# Design review: a nanobody against homoserine O-acetyltransferase

The target was homoserine O-acetyltransferase from Liquorilactobacillus.

Target sequence: MKQKLLILNLMPNKLETEKQLNYVFKNNNENLEKTYIYLGTHHFKSIQPQSVKERYRSFKEIKFDYYDGLIVTGAPIEHIPFTEVDYWVEFKQLIEWTKKHCKKALLLCWAAQAGMYCIAKVPKRVCKEKLFGIYELTTYTTQHVLLQGMDDNICMPFSRYSTNEAKDLKPEKFNIIANSSIAGPTIIETKDRQFTFITGHPEYETQTLDQEYQRDLSKKRKIKQPVNYYTGCGNKVINTWSGYSQQLFQNWLGTL

Starting nanobody, numbered sequentially along the chain: QVQLVESGGALVQPGGSLRLSCAASGRTISDYNMRWYRQAPGKEREWVAYIYPRDGLTLYEDSVKGRFTISRDDARNTVYLQMNSLKPEDTAVYYCAAQEVTPSEIILYWGQGTQVTVSS

Co-folded model of the target and the binder:
């Protein structure tokens, strides 16, 4: 039987994010029954393709079912206090619902920060400058199931204006699996291991940070080049992270 | 597999200082999350301080921040807890713990404990 995976996709470009997720799922796609959802109180500004409208279901439509896993994507709203997000109440309801209706949950970037706030009031802190680039992670054990098959050189893309601090992640509630001296805690789980939080963008493709950089430059926004991303003297990119990302997702899917 | 032996517990006056040691054997601590806990009479065991391997990230329970310092000496396979400005409420049995993560569970290995008493 295929594993039932629920995906709350909060990103504005639905198809781009689906492509990114399918890439990191790799061969596991064949073993997944994926259900994409939206929150009914989320007021999307962008027009979505017909295929998205036909496939995406509301949280209310599926909330009586049980799922093996939940993935929640990031969202481009780090500058807004959590309680002021239009779908915040429904998001909180989904996090509480998940405890009894999903075996495991994986929350990415904004959703990681929002989920930790829902569970334990972990504050986010707005950065003066964008955290932007590829950062190496310090992993604290090679024996953790999420890190199986990886060496010590794990790295991950980051693109966010907010961060969490390790001091706010109380050991009674959370276990920090990986950290960056620059990006802060990067892979965190709840003590019961039901929720996994990844504060970066392991699903980003080779060109994604370049596209964000060029977009912001074209809009004359103040932005620096992504760190550790471009090679040498040019605009060439060597993808150093996707192999780790695929392994990380494979390991997480193996826990369902 | 890892065995932990605490030492350094003593009777000390309020305001005093004490250094606890946790000697590990059977395995090296270089890859372990090492912790100190304490348990006062009639109370639940509570977390005091964490030190992570590799980058040395430390976390402290609020009541001990600024007074206690956890450190590790991987070459001697030993973890320390430096306790300064001790108060009567710090009186407890102090336990060293090592965290092992397996695919299915998180396991804490405990030392036997060492008694710290803060009293005039």
């Amino acid at each position: 039987m295929k594993q039932k995976l629920l995906i709350l996709n909060l990103m504005p470009n639905k198809l781009e994010t689906e492509k990114q997720l399918n890439y990191v799922f790799k061969n596991n796609n064949e073993n997944l029954e994926k259900t994409y959802i939206y929150l009914g109180t989320h007021h999307f500004k962008s027009i979505q393709p017909q295929s998205v409208k036909e496939r995406y279901r509301s949280f209310k439509e599926i909330k009586f079912d049980y799922y093996d896993g939940l993935i929640v994507t990031g969202a481009p709203i780090e500058h807004i206090p959590f309680t002021e997000v239009d779908y915040w109440v429904e998001f909180k309801q989904l996090i509480e619902w998940t405890k009894k209706h999903c075996k495991k949950a994986l929350l990415l970037c904004w959703a990681a920060q929002a989920g930790m706030y829902c569970i334990a009031k972990v504050p986010k802190r707005v950065c003066k400058e964008k955290l932007f680039g590829i950062y190496e992670l310090t992993t604290y054990t090679t024996q953790h199931v999420l890190l199986q098959g990886m060496d010590d050189n794990i790295c991950m893309p980051f693109s966010r204006y907010s961060t969490n601090e390790a001091k706010d992640l109380k050991p009674e509630k959370f276990n920090i699996i990986a950290n960056s001296s620059i990006a802060g805690p990067t892979i965190i789980e709840t003590k019961d291991r039901q929720f996994t939080f990844i504060t970066g963008h392991p699903e980003y493709e080779t060109q994604t940070l370049d596209q964000e950089y060029q977009r912001d430059l074209s809009k004359k926004r103040k932005i620096k080049q992504p760190v550790n991303y471009y090679t040498g003297c040019g605009n060439k990119v060597i993808n150093t992270w996707s192999g780790y990302s695929q392994q990380l997702f494979q390991n997480w899917l193996g826990t369902l | 597999q890892v065995q932990l032996v605490e030492s350094g517990g003593a009777l000390v006056q309020p305001g005093g200082s004490l250094r606890l040691s946790c000697a590990a054997s059977g395995r090296t601590i270089s890859d372990y999350n090492m912790r100190w806990y304490r348990q006062a009479p009639g109370k639940e065991r509570e977390w005091v301080a964490y030190i992570y391997p590799r980058d040395g990230l430390t976390l402290y329970e609020d009541s001990v921040k600024g007074r206690f310092t956890i450190s590790r000496d991987d070459a001697r396979n030993t973890v320390y807890l430096q306790m300064n400005s001790l108060k009567p409420e710090d009186t407890a049995v102090y336990y060293c713990a090592a965290q092992e993560v397996t695919p299915s569970e998180i396991i804490l290995y405990w030392g036997q404990g060492t008694q710290v008493t803060v009293s005039s």

Every structure and outcome here was computed, and none was measured.

## p.Tyr52Phe + p.Ile106Glu

In the binder's CDR2, Tyr52 lay against target Tyr140 and Ile176, while Ile106 in CDR3 only grazed target Asn175, Glu189, Lys191 and Arg193. Grafting p.Tyr52Phe + p.Ile106Glu onto the starting design improved its predicted grip, and this variant became the running best.

Phe52 kept the same partners, so the hydroxyl appeared dispensable. Glu106 formed a hydrogen bond with target Asn175 and a salt bridge with Lys191. These bonds plausibly helped, although this round did not separate the edits.

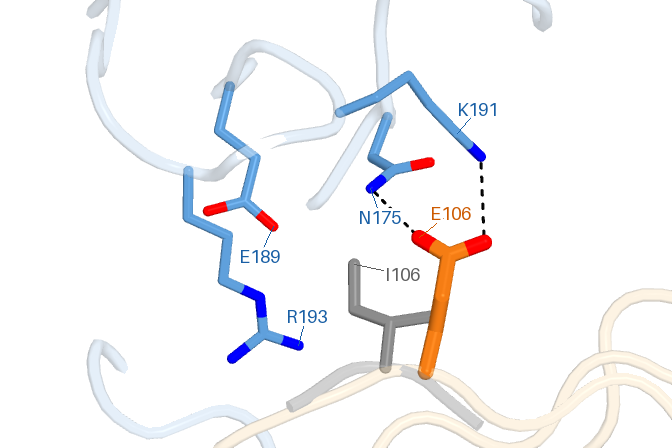
The p.Ile106Glu edit, with the old side chain in gray, the new one in orange, and target Asn175, Glu189, Lys191 and Arg193 in blue. The close-ups each come from a single predicted structure, whose polar contacts are dashed; some don't hold up in repeat predictions, and the text doesn't count them.

## p.Val101Leu

Binder Val101, in CDR3, rested on target Thr141 and His144. The model suggested that p.Val101Leu left affinity far lower than before, and valine stayed.

The variant could not be placed reliably on the target, so no contacts explained why such a conservative change cost so much.

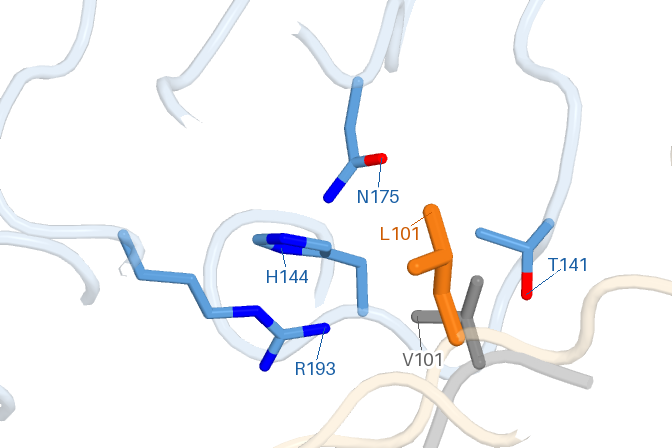
The p.Val101Leu edit beside target Thr141, His144, Asn175 and Arg193.

## p.Leu57Glu

Leu57, in the binder's CDR2, touched target Ala166. Had p.Leu57Glu gone ahead, the result would have been a weaker predicted binder than the running best, so it was dropped.

The modelled binding position was uncertain. One possible reason was the cost of stripping water from a carboxylate beside a nonpolar alanine.

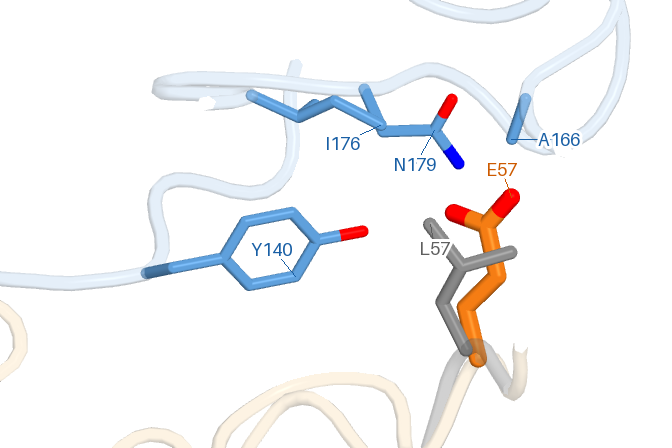
The p.Leu57Glu variant laid onto the earlier design's pose, with target Tyr140, Ala166, Ile176 and Asn179.

## p.Glu106Leu

Binder Glu106 in CDR3 had a hydrogen bond to target Asn175 and a salt bridge to Lys191. Putting p.Glu106Leu into the running best loosened its predicted grip, and glutamate was retained.

Leucine leaned on target Asn175 and Arg193 but could not make those polar bonds. A close approach of like charges, between binder Arg35 and target Lys191, also disappeared without rescuing the variant. This suggested that polar pairing was worth more here than nonpolar contact.

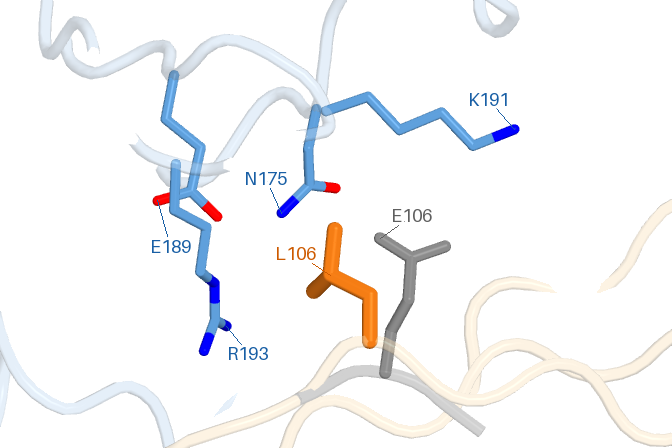
The p.Glu106Leu edit among target Asn175, Glu189, Lys191 and Arg193.

## p.Val101Ser

The binder's Val101 still sat against target Thr141 and His144. The model indicated that p.Val101Ser left affinity higher than before, and the edit was carried forward.

Serine kept the contact with target Thr141, gave up His144 and hydrogen-bonded to Arg193. Binder Glu106 also switched its salt bridge from target Lys191 to Arg193. The gain may have come from this polar network, which valine's side chain could not join.

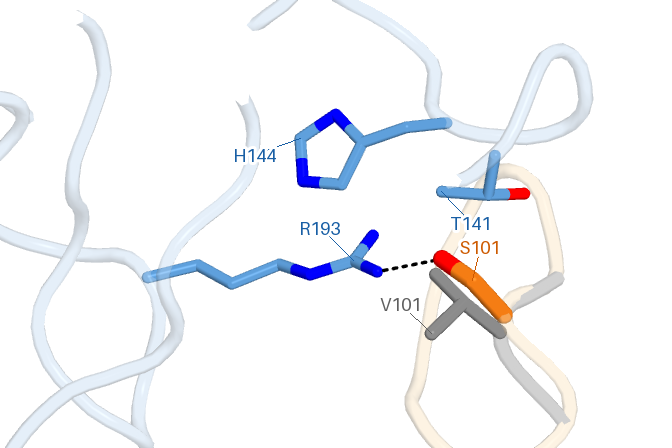
The p.Val101Ser edit with target Thr141, His144 and Arg193.

## p.Asp55Tyr

Binder Asp55, in CDR2, contacted target Thr138 and Tyr140 and hydrogen-bonded to the latter. If adopted, p.Asp55Tyr was expected to give a far weaker binder than the running best, so aspartate stayed.

No dependable complex emerged. The bulky ring may have crowded a spot where the short carboxylate could both fit and accept a hydrogen bond.

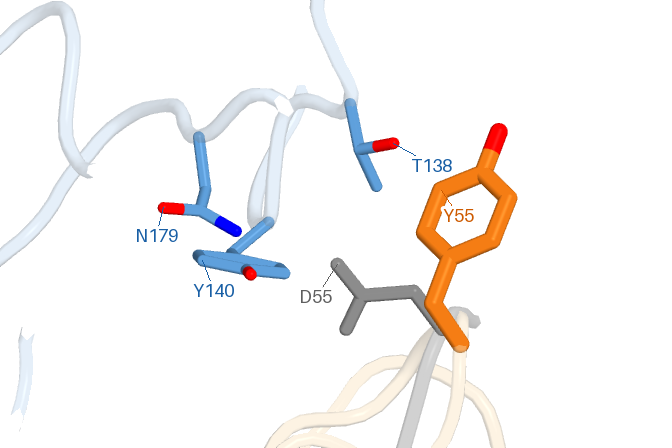
The p.Asp55Tyr variant overlaid on the earlier design's pose, with target Thr138, Tyr140 and Asn179.

## p.Phe52Ile + p.Ser101Arg

Binder Phe52 in CDR2 lay against target Tyr140 and Ile176, and Ser101 in CDR3 touched target Thr141 and bonded to Arg193. Grafting p.Phe52Ile + p.Ser101Arg onto the running best greatly loosened its modelled grip, and neither edit was kept.

The variant's placement was unresolved. Isoleucine may have lacked the ring's broad packing face, or the new arginine may have been repelled by target Arg193. Neither could be blamed alone.

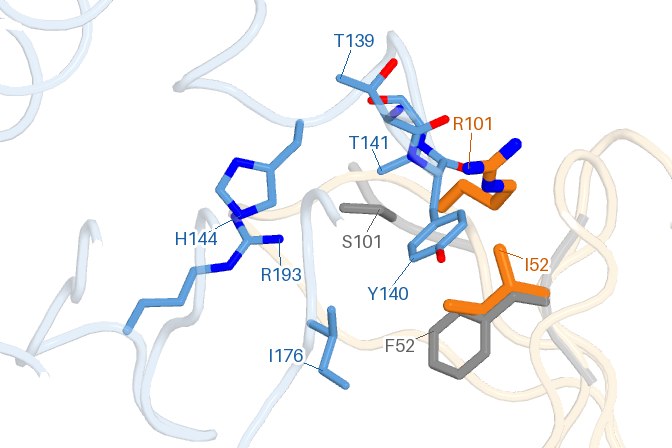
The p.Phe52Ile + p.Ser101Arg variant laid onto the earlier design's pose, with target Tyr140, Thr141, His144, Ile176 and Arg193.

## p.Ser104Tyr

Ser104, in the binder's CDR3, only brushed target Arg193. The model suggested that p.Ser104Tyr left affinity about where it was, and the running best kept serine.

Tyrosine made the same glancing contact, so the added bulk apparently found little to engage.

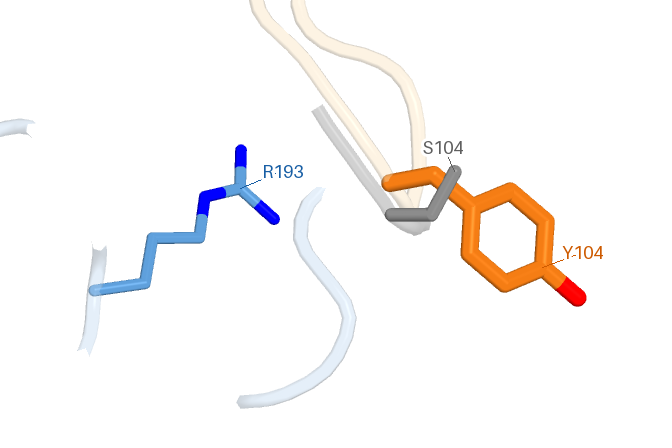
The p.Ser104Tyr edit near target Arg193.

## p.Arg54Trp

Binder Arg54, in CDR2, hydrogen-bonded to the backbone of target Thr139. Had p.Arg54Trp gone ahead, predicted binding would have fallen far short of the running best, so it was set aside.

The model gave no trustworthy arrangement. A rigid indole probably could not reproduce the reach and hydrogen bonding of a flexible arginine.

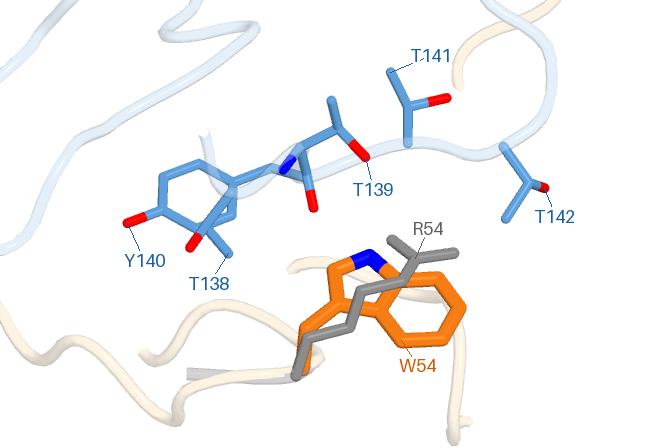
The p.Arg54Trp edit alongside the target stretch from Thr138 to Thr142.

## p.Leu57Arg

At this stage, binder Leu57 in CDR2 touched both Tyr140 and Ala166 of the target. Adding p.Leu57Arg to the running best sharply weakened its computed grip, and leucine remained.

The new contacts could not be assigned reliably. Since both charges had now fared worse, the likeliest reading was that this patch preferred a nonpolar partner.

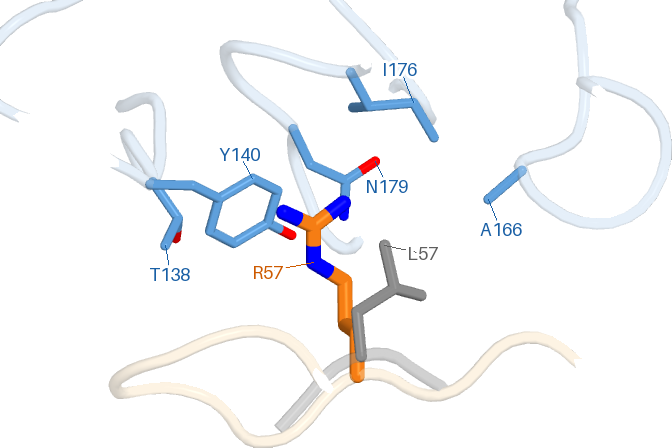
The p.Leu57Arg variant superposed on the earlier design's pose, with target Thr138, Tyr140, Ala166, Ile176 and Asn179.

## p.Pro53Phe

Pro53, in the binder's CDR2, rested on target Tyr140. According to the model, p.Pro53Phe raised affinity, and it joined the running best.

Phenylalanine kept target Tyr140 and extended to Thr141 and Thr142. New hydrogen bonds linked binder Asn33 to the backbone of target Tyr140 and binder Ser101 to target Thr141. Binder Arg54 gained a salt bridge with target Asp152, while binder Leu57 lost touch with target Ala166. Wider coverage of the target loop, together with the neighboring bonds, probably accounted for the gain.

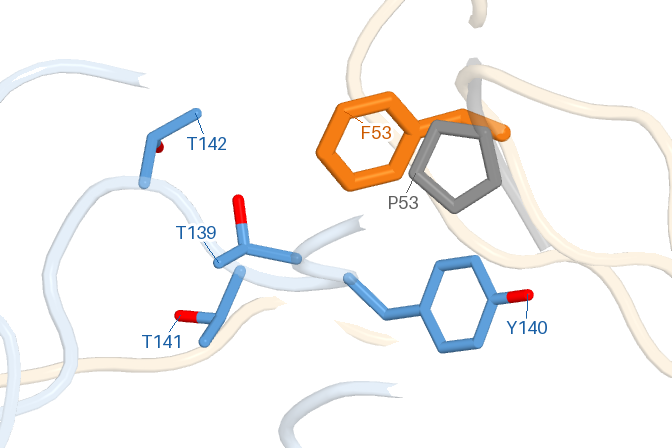
The p.Pro53Phe edit with target Thr139, Tyr140, Thr141 and Thr142.

## p.Arg54Leu

Binder Arg54 now lay along target Thr138, hydrogen-bonded to Thr139 and paired with Asp152. If taken up, p.Arg54Leu was predicted to bind far less well than the running best, so arginine was kept.

No clear binding mode was found. Leucine's side chain could supply neither the hydrogen bond nor the charge, which suggested, as tryptophan had, that hydrophobic bulk was a poor substitute.

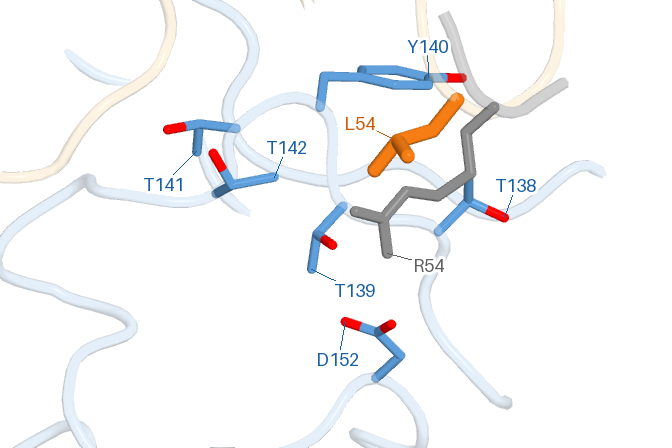
The p.Arg54Leu variant laid onto the earlier design's pose, with target Thr138 through Thr142 and Asp152.

## p.Ser101Phe

Binder Ser101 in CDR3 was hydrogen-bonded to target Thr141. Grafting p.Ser101Phe onto the running best tightened its predicted grip, and the edit was kept.

The ring spread across target Thr141, His144, Asn175 and Ile177. Binder Gln99 and Glu106 regained hydrogen bonds to target Asn175. Glu106 also recovered its salt bridge to target Lys191 and no longer sat near the like charge of target Glu189, though it lost its packing against Asn175. Binder Phe53 lost contact with target Thr142. Broader packing and better charge pairing likely outweighed the losses. Size alone could not explain this position, since both serine and phenylalanine had helped where leucine had hurt.

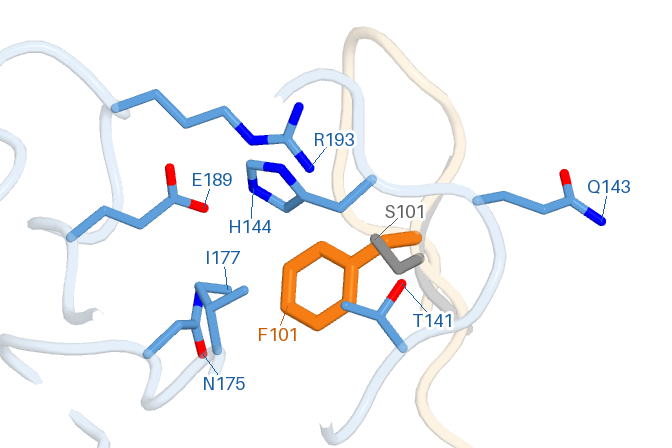
The p.Ser101Phe edit among target Thr141, His144, Asn175, Ile177, Glu189 and Arg193.

## p.Asn33Met

Asn33, in the binder's CDR1, hydrogen-bonded to the backbone of target Tyr140. The model suggested that p.Asn33Met left affinity far lower, and asparagine stayed.

Methionine touched target Tyr140 without that bond. Binder Phe53 also lost target Thr141, and the backbone of binder Ser104 lost a hydrogen bond to target Arg193. Asparagine may therefore have helped seat the neighboring loops.

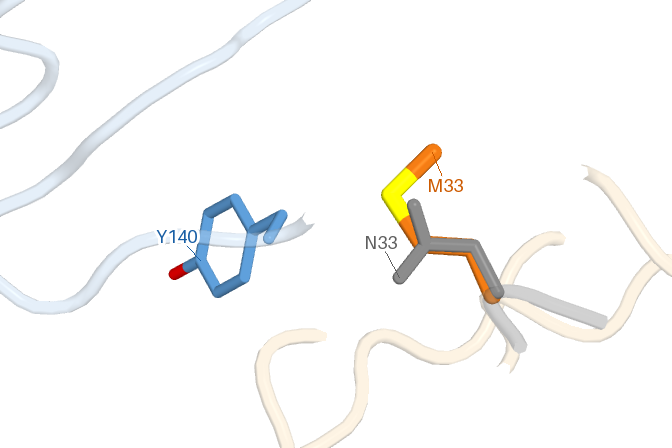
The p.Asn33Met edit beside target Tyr140.

## The resulting design and the target's preferences

The best design carried p.Tyr52Phe + p.Pro53Phe + p.Val101Phe + p.Ile106Glu. It was predicted to bind far better than the start, and its interface was modelled with confidence.

Final sequence: QVQLVESGGALVQPGGSLRLSCAASGRTISDYNMRWYRQAPGKEREWVAYIFFRDGLTLYEDSVKGRFTISRDDARNTVYLQMNSLKPEDTAVYYCAAQEFTPSEEILYWGQGTQVTVSS

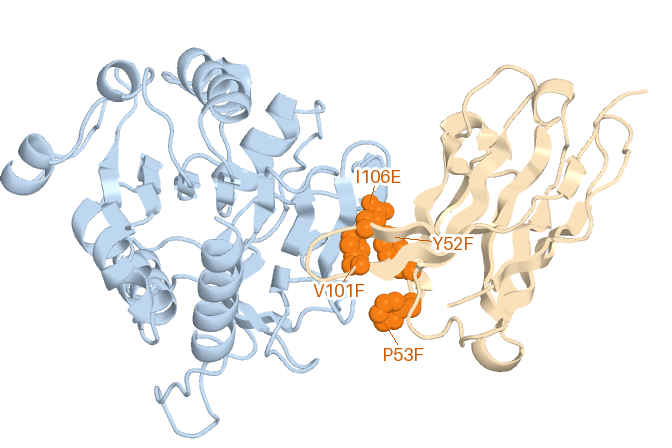
The whole final complex, with the target in pale blue, the binder in pale orange, and side chains that differ from the start as orange spheres.

Around the target's Tyr140 loop, the predictions favored aromatic rings at binder positions 52 and 53 and nonpolar leucine at 57, supported by the polar bonds of binder Asn33, Arg54 and Asp55. In CDR3 they favored phenylalanine at 101 and glutamate at 106, the latter facing target Asn175 and Lys191. Tyrosine at binder position 104 offered no advantage. Other contacts went untested, including binder Trp47 and Tyr50 on target Pro171 and binder Asp62 with target Lys170.

The predictions argued against a charge at binder position 57, leucine at 101, and isoleucine at 52 combined with arginine at 101. They also disfavored trading the polar side chains at 33, 54, 55 or 106 for the hydrophobic or aromatic ones tried.